The target is a peptidase inhibitor I78 family protein from Pseudomonas.

Target sequence: MREDGPAHVGPSNFNRKNTMTNEEVLRTLAHLVGTPYAPALKDTIRTLTGRTRVVGPNEMCTREYDVERIQIKAGADLLIQGFDFN

Starting nanobody, numbered sequentially along the chain: QVQLVESGGGLVQAGGSLRLSCAASGITLSDYIVAWYRQDPGKQRALVARIYLGGNTTYDDSVKGRFTISRDNAKNTVHLQMNSLKPEDTAVYYCNAEDYLYRLNYWGQGTQVTVSS

Structure prediction before any mutation:
Amino acid sequence: MREDGPAHVGPSNFNRKNTMTNEEVLRTLAHLVGTPYAPALKDTIRTLTGRTRVVGPNEMCTREYDVERIQIKAGADLLIQGFDFN
Amino acid sequence: QVQLVESGGGLVQAGGSLRLSCAASGITLSDYIVAWYRQDPGKQRALVARIYLGGNTTYDDSVKGRFTISRDNAKNTVHLQMNSLKPEDTAVYYCNAEDYLYRLNYWGQGTQVTVSS
């Protein structure tokens, strides 16, 4: 009668708990708006959001679109103005 | 319905002080980036001061050390304390609330500040 455990089980439910939507990312990062950008902030953002692709305000060199990549936006004064996904 | 109402403007001698208030209804200002702008007739509105969600503040160089923006979350208001006023500070002052996530902006009708020499 029966098969106890298929060898090919789908992803664990914990993946969903660790994946933020872009709106959740924006809410998580809201406190950074108005603060100075420094390169170390990219690692902080990776840790806070679980997103691996984070691009600083003076580093946007790629032309490909990535809905999960975080683009940090800053003014000439290097104060963070917000974040885009591209 | 969202309303921002500015108050506290008026006529003051140079060197004097005024305290502007921006009272909000229909939104909770602590969830918004709040700013004061000022405008001379025929000119674009110019940023004076801004307070961010995390409490960080920024000021135009012409007002640093003289103006202070602050929140009073219990009263759902934001204030601009204006000290050492100069005739160059004469303008209509506007309160602006910006929704960081949806980038919507709300504006008050403005309050006149006149600084006489």
């Amino acid at each position: 009668m029966r098969e106890d455990g298929p060898a090919h089980v789908g992803p664990s439910n914990f993946n969903r708990k660790n994946t933020m939507t872009n709106e959740e990312v924006l809410r998580t990062l809201a406190h950074l708006v108005g603060t100075p950008y420094a390169p170390a902030l990219k690692d902080t953002i990776r840790t806070l959001t679980g997103r691996t692709r984070v691009v600083g305000p003076n580093e946007m060199c790629t032309r490909e679109y990535d809905v999960e990549r975080i683009q940090i936006k800053a003014g000439a004064d290097l104060l963070i103005q917000g974040f885009d996904f591209n | 319905q969202v309303q921002l109402v500015e108050s506290g403007g008026g006529l003051v001698q140079a060197g004097g002080s005024l305290r502007l208030s921006c009272a909000a209804s229909g939104i909770t200002l602590s969830d918004y980036i709040v700013a004061w702008y000022r405008q001379d007739p025929g000119k674009q509105r110019a940023l004076v001061a801004r307070i961010y969600l995390g409490g960080n503040t920024t000021y135009d160089d012409s007002v640093k050390g003289r103006f202070t923006i602050s929140r009073d979350n219990a009263k759902n208001t934001v204030h601009l304390q204006m000290n050492s006023l100069k005739p160059e500070d004469t303008a209509v002052y506007y309160c602006n609330a910006e929704d960081y996530l949806y980038r919507l902006n709300y504006w008050g009708q403005g309050t006149q500040v006149t600084v006489s020499s």

All structures and effects here come from computation, not from experiment.

After T58S/Y100F/L101I, the nanobody is predicted to bind more loosely than the starting design, which stays the reference (the best so far, on which each trial builds). In the reference's CDR3, Tyr100 hydrogen-bonds to the backbone of target Leu26 and rests against target Leu26, Ala30 and Val33, while Leu101 lies on the target helix at Leu26 and Arg27. Thr58 in CDR2 only grazes target Leu79. The mutant cannot be placed reliably, so its contacts offer no explanation.

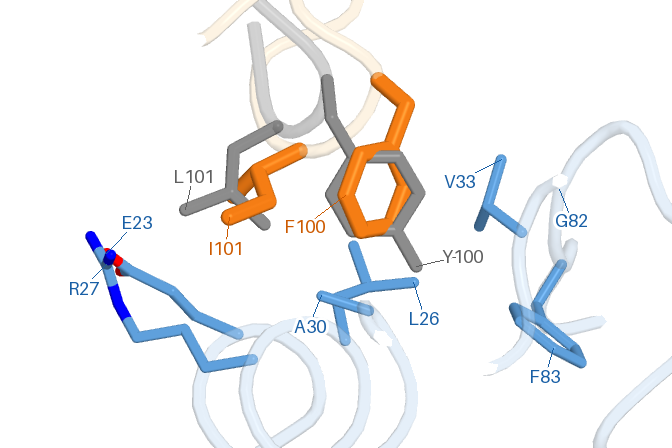
Y100F and L101I near target Leu26, Arg27 and Ala30, with old side chains in gray, new ones in orange and target residues in blue. Only one of the repeated predictions is pictured each time, with dashes for its possible hydrogen bonds; the text counts only contacts that most of the models share.

Evaluated alone, Y100F gives much weaker predicted binding, with no dependable binding mode. Phenylalanine keeps the ring and drops only the hydroxyl, which suggests that the hydrogen bond to the target's Leu26 backbone helps anchor CDR3.

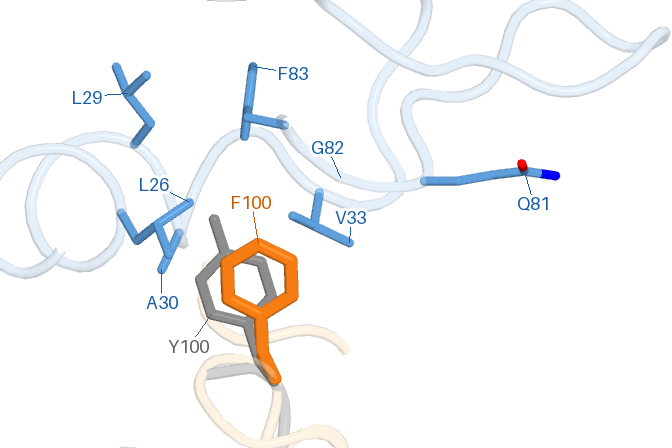
Y100F among target Leu26, Ala30, Val33 and Phe83.

The variant I33V/Y52W shows a large loss of predicted affinity. Ile33 in CDR1 just brushes target Val33, and Tyr52 in CDR2 covers the target loop at Val33 and Gly34. No convincing complex emerges, perhaps because valine falls short of this loop or tryptophan crowds it.

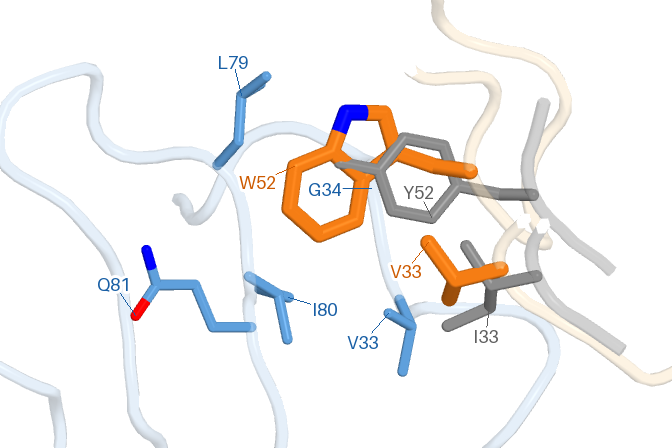
Y52W and I33V beside target Val33, Gly34, Leu79 and Gln81.

Carrying I33V/Y52F/R103N, the modelled complex appears far less stable than the reference, and its geometry is uncertain. Arg103 in CDR3 forms a salt bridge with target Asp84 that neutral asparagine cannot make. The other mutations trim side chains facing target Val33, so the charge need not be the cause.

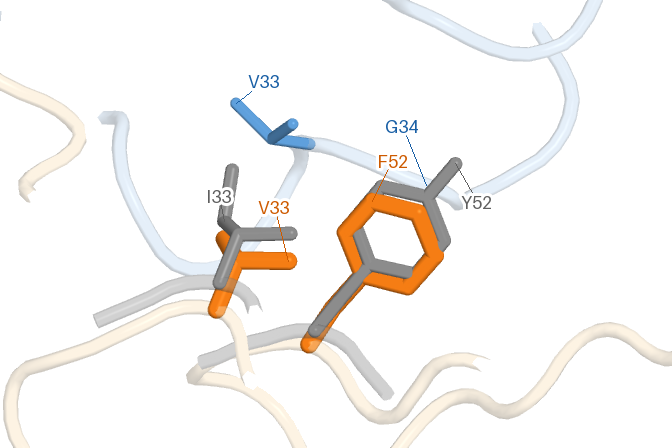
Y52F and I33V next to target Val33 and Gly34.

For the mutant Y100I/L101E, predicted binding is sharply diminished, with no reliable placement. Isoleucine lacks the ring and hydroxyl that binder Tyr100 sets against the target helix. Glutamate might pair with target Arg27, but it would also bring a charge to hydrophobic target Leu26.

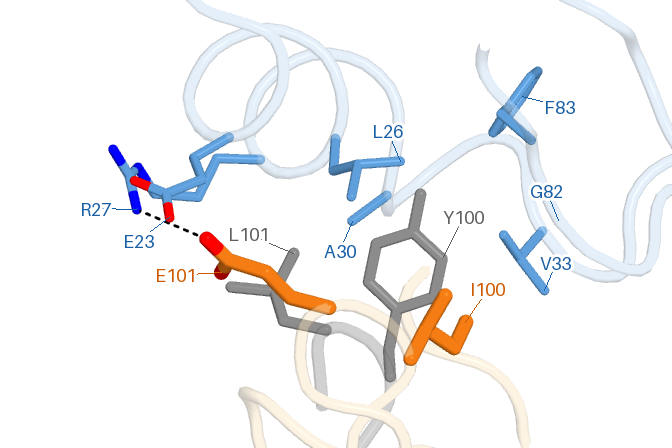
Y100I and L101E by target Leu26, Arg27, Ala30 and Val33.

After I33V/N56Y/R103N, the nanobody is expected to bind far more loosely. Its Asn56 hydrogen-bonds to the backbone of target Gly34, a close approach that a bulky tyrosine may not reproduce. The charge that pairs with target Asp84 also goes, and the model is too uncertain to show new contacts.

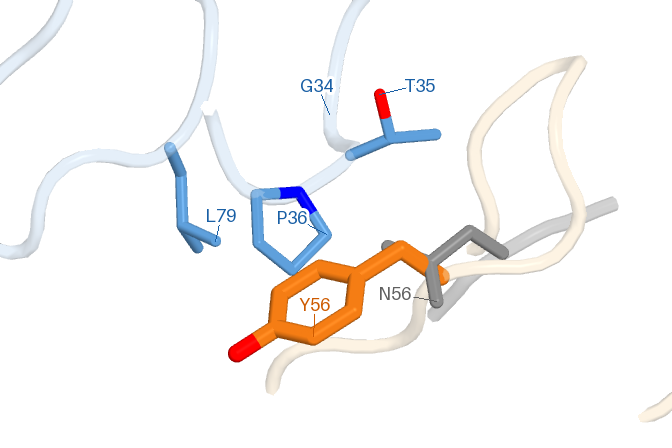
N56Y near target Gly34, Thr35 and Pro36.

Evaluated together, I33L/G54N/R103K give stronger predicted binding, and this becomes the reference. Binder Leu33 packs against target Val33 and Gln81, where isoleucine only skimmed the valine. Binder Asn54 meets target Gly34 and hydrogen-bonds to its backbone, whereas glycine had no lasting contact. Binder Lys103 trades the salt bridge for a hydrogen bond to the backbone of target Phe83.

Nearby, binder Tyr52 now reaches target Leu79 and Gln81, and binder Thr58 hydrogen-bonds to target Asp77. A glycine leaves the target backbone accessible, which plausibly suits a small amide, but no single mutation can take the credit.

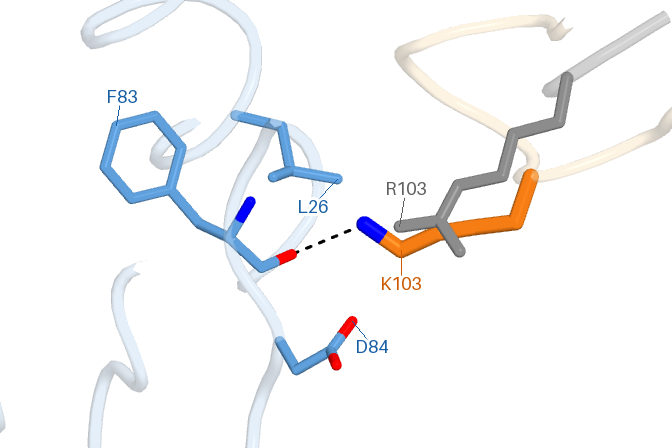
R103K with target Leu26, Phe83 and Asp84.

On this new reference, the variant Y100F shows a large loss of predicted affinity. Phenylalanine still touches target Ala30 and Val33, but loses the hydrogen bond and the packing against target Leu26, Gly82 and Phe83. The hydroxyl seems to hold the whole ring between the target's helix and strand.

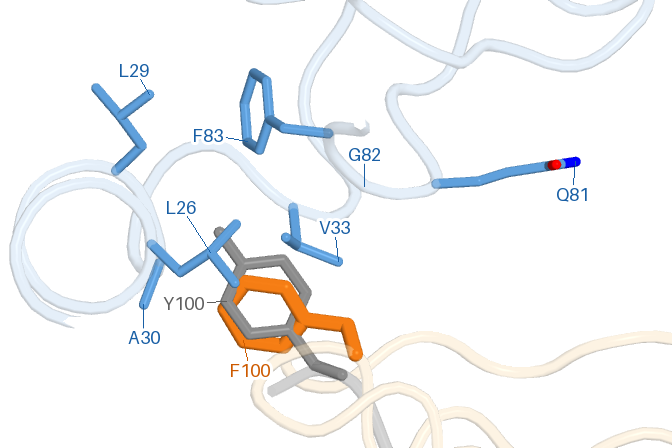
Y100F surrounded by target Leu26, Ala30, Val33, Gly82 and Phe83.

Carrying Y102R, the modelled complex appears more stable, so the mutation is kept. Binder Tyr102 hydrogen-bonds to target Glu23, yet arginine finds no consistent partner, while binder Lys103 gains packing against target Leu26. General attraction to the glutamate or a shift in CDR3 could help, but the arginine's own contacts do not explain the gain.

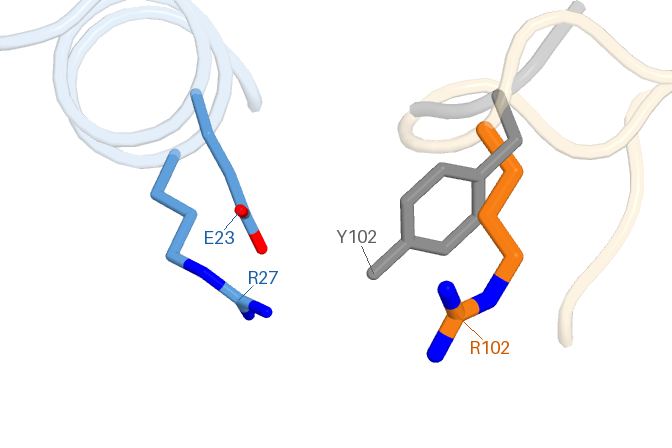
Y102R near target Glu23 and Arg27.

For the mutant N54D/T57S/L101V, predicted binding is greatly diminished, and no clear arrangement emerges. Aspartate lacks the side-chain hydrogen-bond donor that binder Asn54 can offer target Gly34, and valine has less reach toward target Leu26 and Arg27. Binder Thr57 hardly meets target Leu79, making it a less obvious suspect.

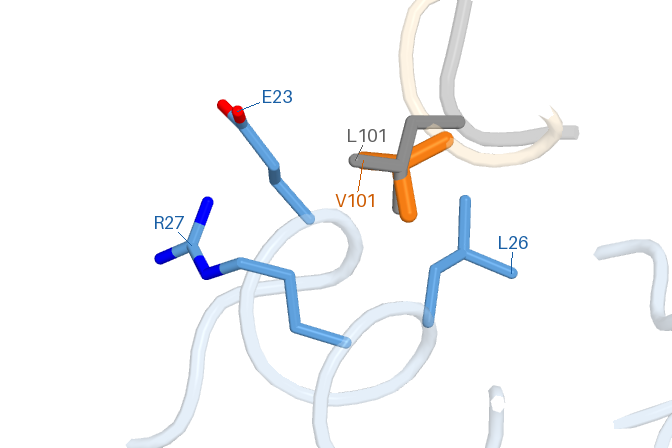
L101V beside target Glu23, Leu26 and Arg27.

After R50N/Y100D, the nanobody is predicted to bind far more loosely and cannot be positioned with confidence. Its Arg50 has only glancing contact with target Gln81. The likelier cause is replacing its Tyr100 with a short, charged residue in a largely nonpolar site.

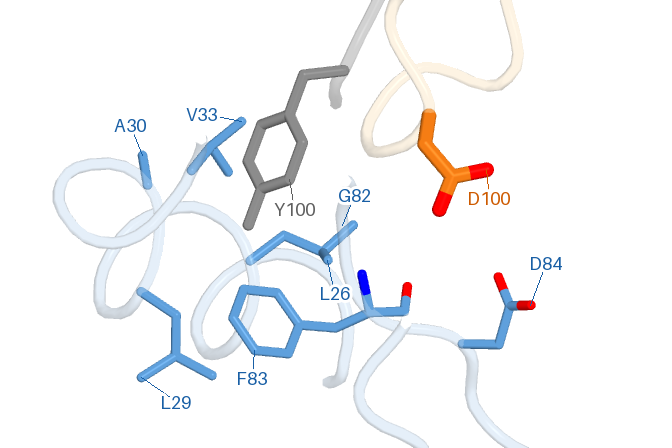
Y100D overlaid on the reference pose, with target Leu26, Ala30, Val33 and Phe83.

Evaluated with Y102R in place, Y100F gives much weaker predicted binding than the reference. The ring retains only target Val33, and binder Lys103 loses both its packing against target Leu26 and its hydrogen bond to target Phe83. The hydroxyl therefore appears to support neighboring CDR3 contacts too.

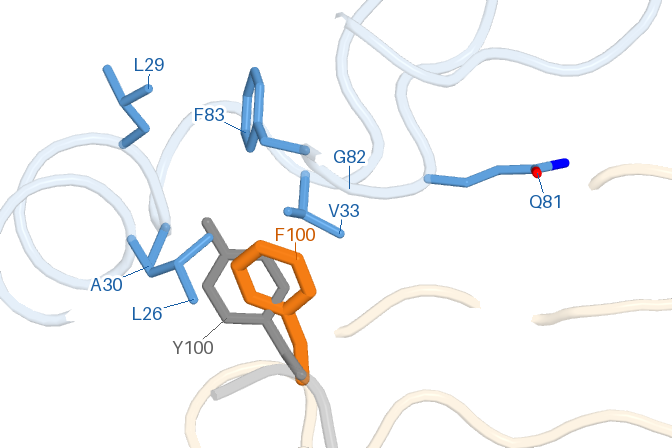
Y100F near target Leu26, Val33 and Phe83.

The variant Y52S/N54S/Y100M shows a steep drop in predicted affinity, without a trustworthy pose. Serine is probably too small to cover target Val33, Gly34, Leu79 and Gln81 as binder Tyr52 does, or to match the reach of binder Asn54. Methionine is hydrophobic but cannot supply tyrosine's bond to target Leu26.

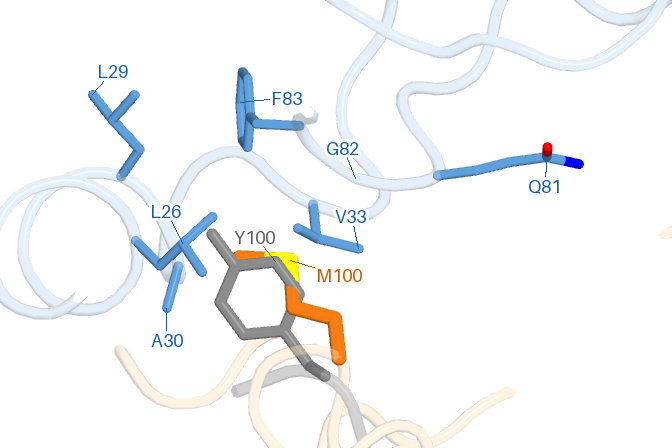
Y100M among target Leu26, Ala30, Val33 and Phe83.

Carrying L53P/T58S, the modelled complex appears more stable and becomes the reference. Binder Leu53, which touches target Ala30 in the starting design, has no regular partner by now, and proline only brushes target Val33. Binder Ser58 gives up threonine's hydrogen bond to target Asp77 for faint contact with that residue and target Leu79, while binder Leu33 renews its packing against target Gln81. These contacts hardly explain the gain, though proline may stiffen CDR2 in a useful shape.

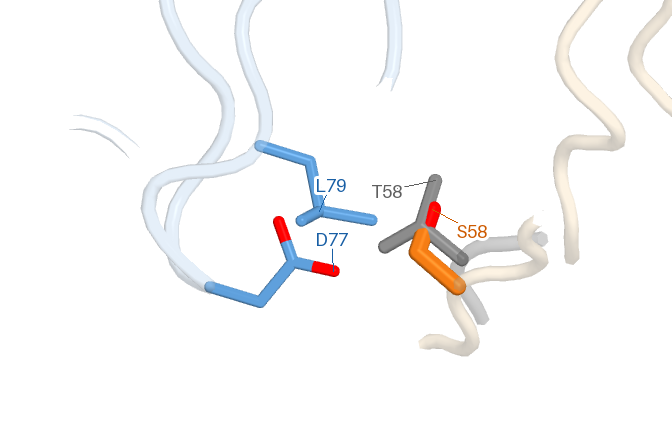
T58S next to target Asp77 and Leu79.

For the mutant L33Y/Y100V, predicted binding is severely diminished, and the binding mode is unresolved. Tyrosine may be too large for the space binder Leu33 fills by target Val33 and Gln81. Valine lacks the length and hydroxyl with which binder Tyr100 spans helix and strand.

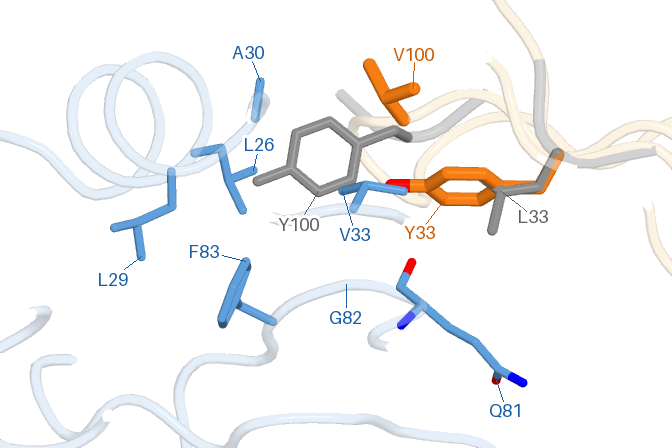
Y100V and L33Y overlaid on the reference pose, with target Leu26, Val33, Gln81 and Phe83.

After L33D/L101F, the nanobody is expected to bind much more loosely. Aspartate would put a charge against target Val33, and a rigid phenyl ring may fit target Leu26 and Arg27 less well than leucine. Without a reliable structure, both remain inferences.

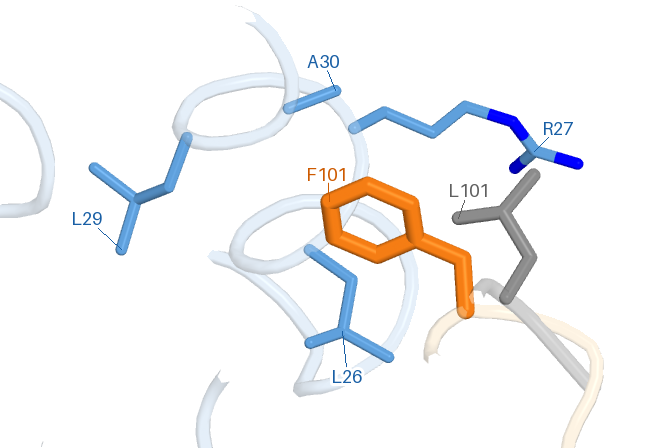
L101F overlaid on the reference pose, with target Leu26, Arg27 and Ala30.

Evaluated as a set, L33V/Y52F/K103D give far weaker predicted binding and no credible pose. In the reference, binder Lys103 has a salt bridge to target Asp84 alongside its contacts with target Leu26 and Phe83, so aspartate would probably be repelled. The other mutations may loosen the fit around target Val33 and Gln81.

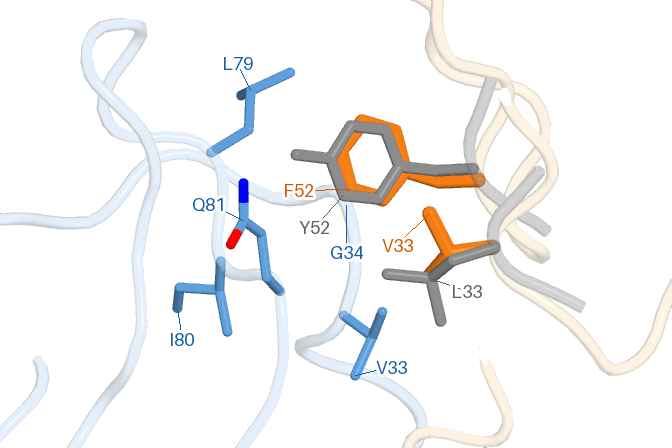
Y52F and L33V by target Val33, Gly34, Leu79 and Gln81.

The variant L33V/S58K/L101E shows a large loss of predicted affinity, leaving its contacts undetermined. Lysine near target Asp77 and glutamate near target Arg27 look complementary on paper. Any such benefit seems outweighed, possibly by losing the leucines that cover target Val33 and Leu26.

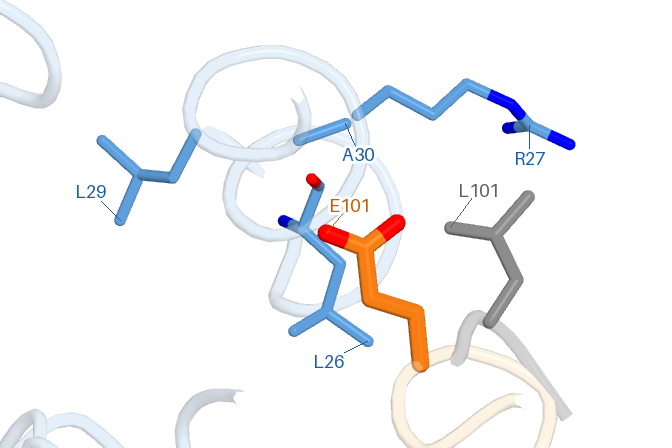
L101E overlaid on the reference pose, with target Leu26, Arg27 and Ala30.

Carrying Y100F, the modelled complex appears less stable than the current reference, though the penalty is smaller than when this mutation stands alone in earlier backgrounds. The ring keeps target Ala30 and Val33, but again loses the hydrogen bond and its contact with target Leu26, Gly82 and Phe83.

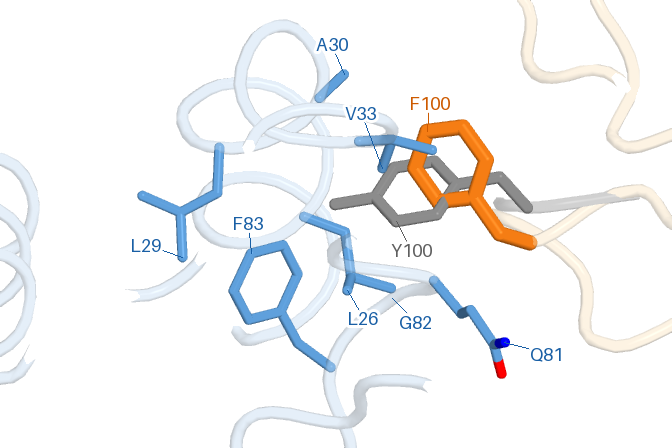
Y100F with target Leu26, Ala30, Val33, Gly82 and Phe83.

The best design overall carries I33L/L53P/G54N/T58S/Y102R/R103K. Its interface is modelled with confidence, and it is predicted to bind far better than the start.

Final sequence: QVQLVESGGGLVQAGGSLRLSCAASGITLSDYLVAWYRQDPGKQRALVARIYPNGNTSYDDSVKGRFTISRDNAKNTVHLQMNSLKPEDTAVYYCNAEDYLRKLNYWGQGTQVTVSS

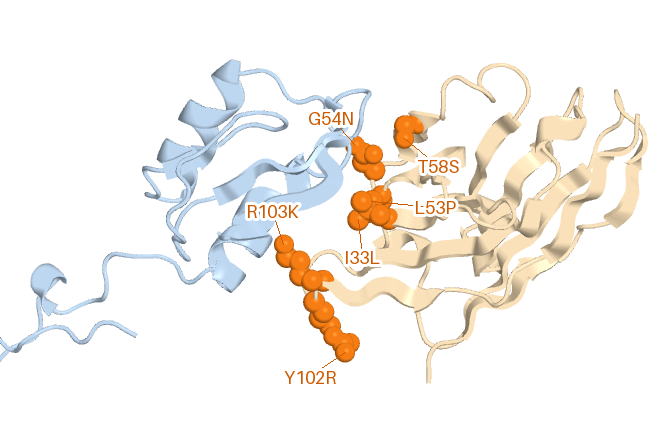
The whole final complex, with the target pale blue, the binder pale orange and side chains that differ from the start as orange spheres.

The predictions most clearly favor tyrosine at binder position 100, with its ring between the target's helix and strand and its hydroxyl available to the backbone of target Leu26. Beside it, they favor binder Leu101 against target Leu26 and Arg27, and binder Lys103 reaching target Leu26, Phe83 and Asp84. Around target Val33 and Gln81, the favored design packs a medium-sized aliphatic residue and an aromatic one, binder Leu33 and Tyr52, while the small amides of binder Asn54 and Asn56 bond to the backbone of target Gly34. Binder Arg102, and Pro53 together with Ser58, are favored despite little direct contact.

Above all, the predictions argue against replacing binder Tyr100, even with phenylalanine. Less firmly, since the evidence comes from combined mutations, they disfavor acidic residues at binder positions 33, 54, 101 and 103, smaller or bulkier substitutes for its Leu33 and Leu101, and changes to its Tyr52.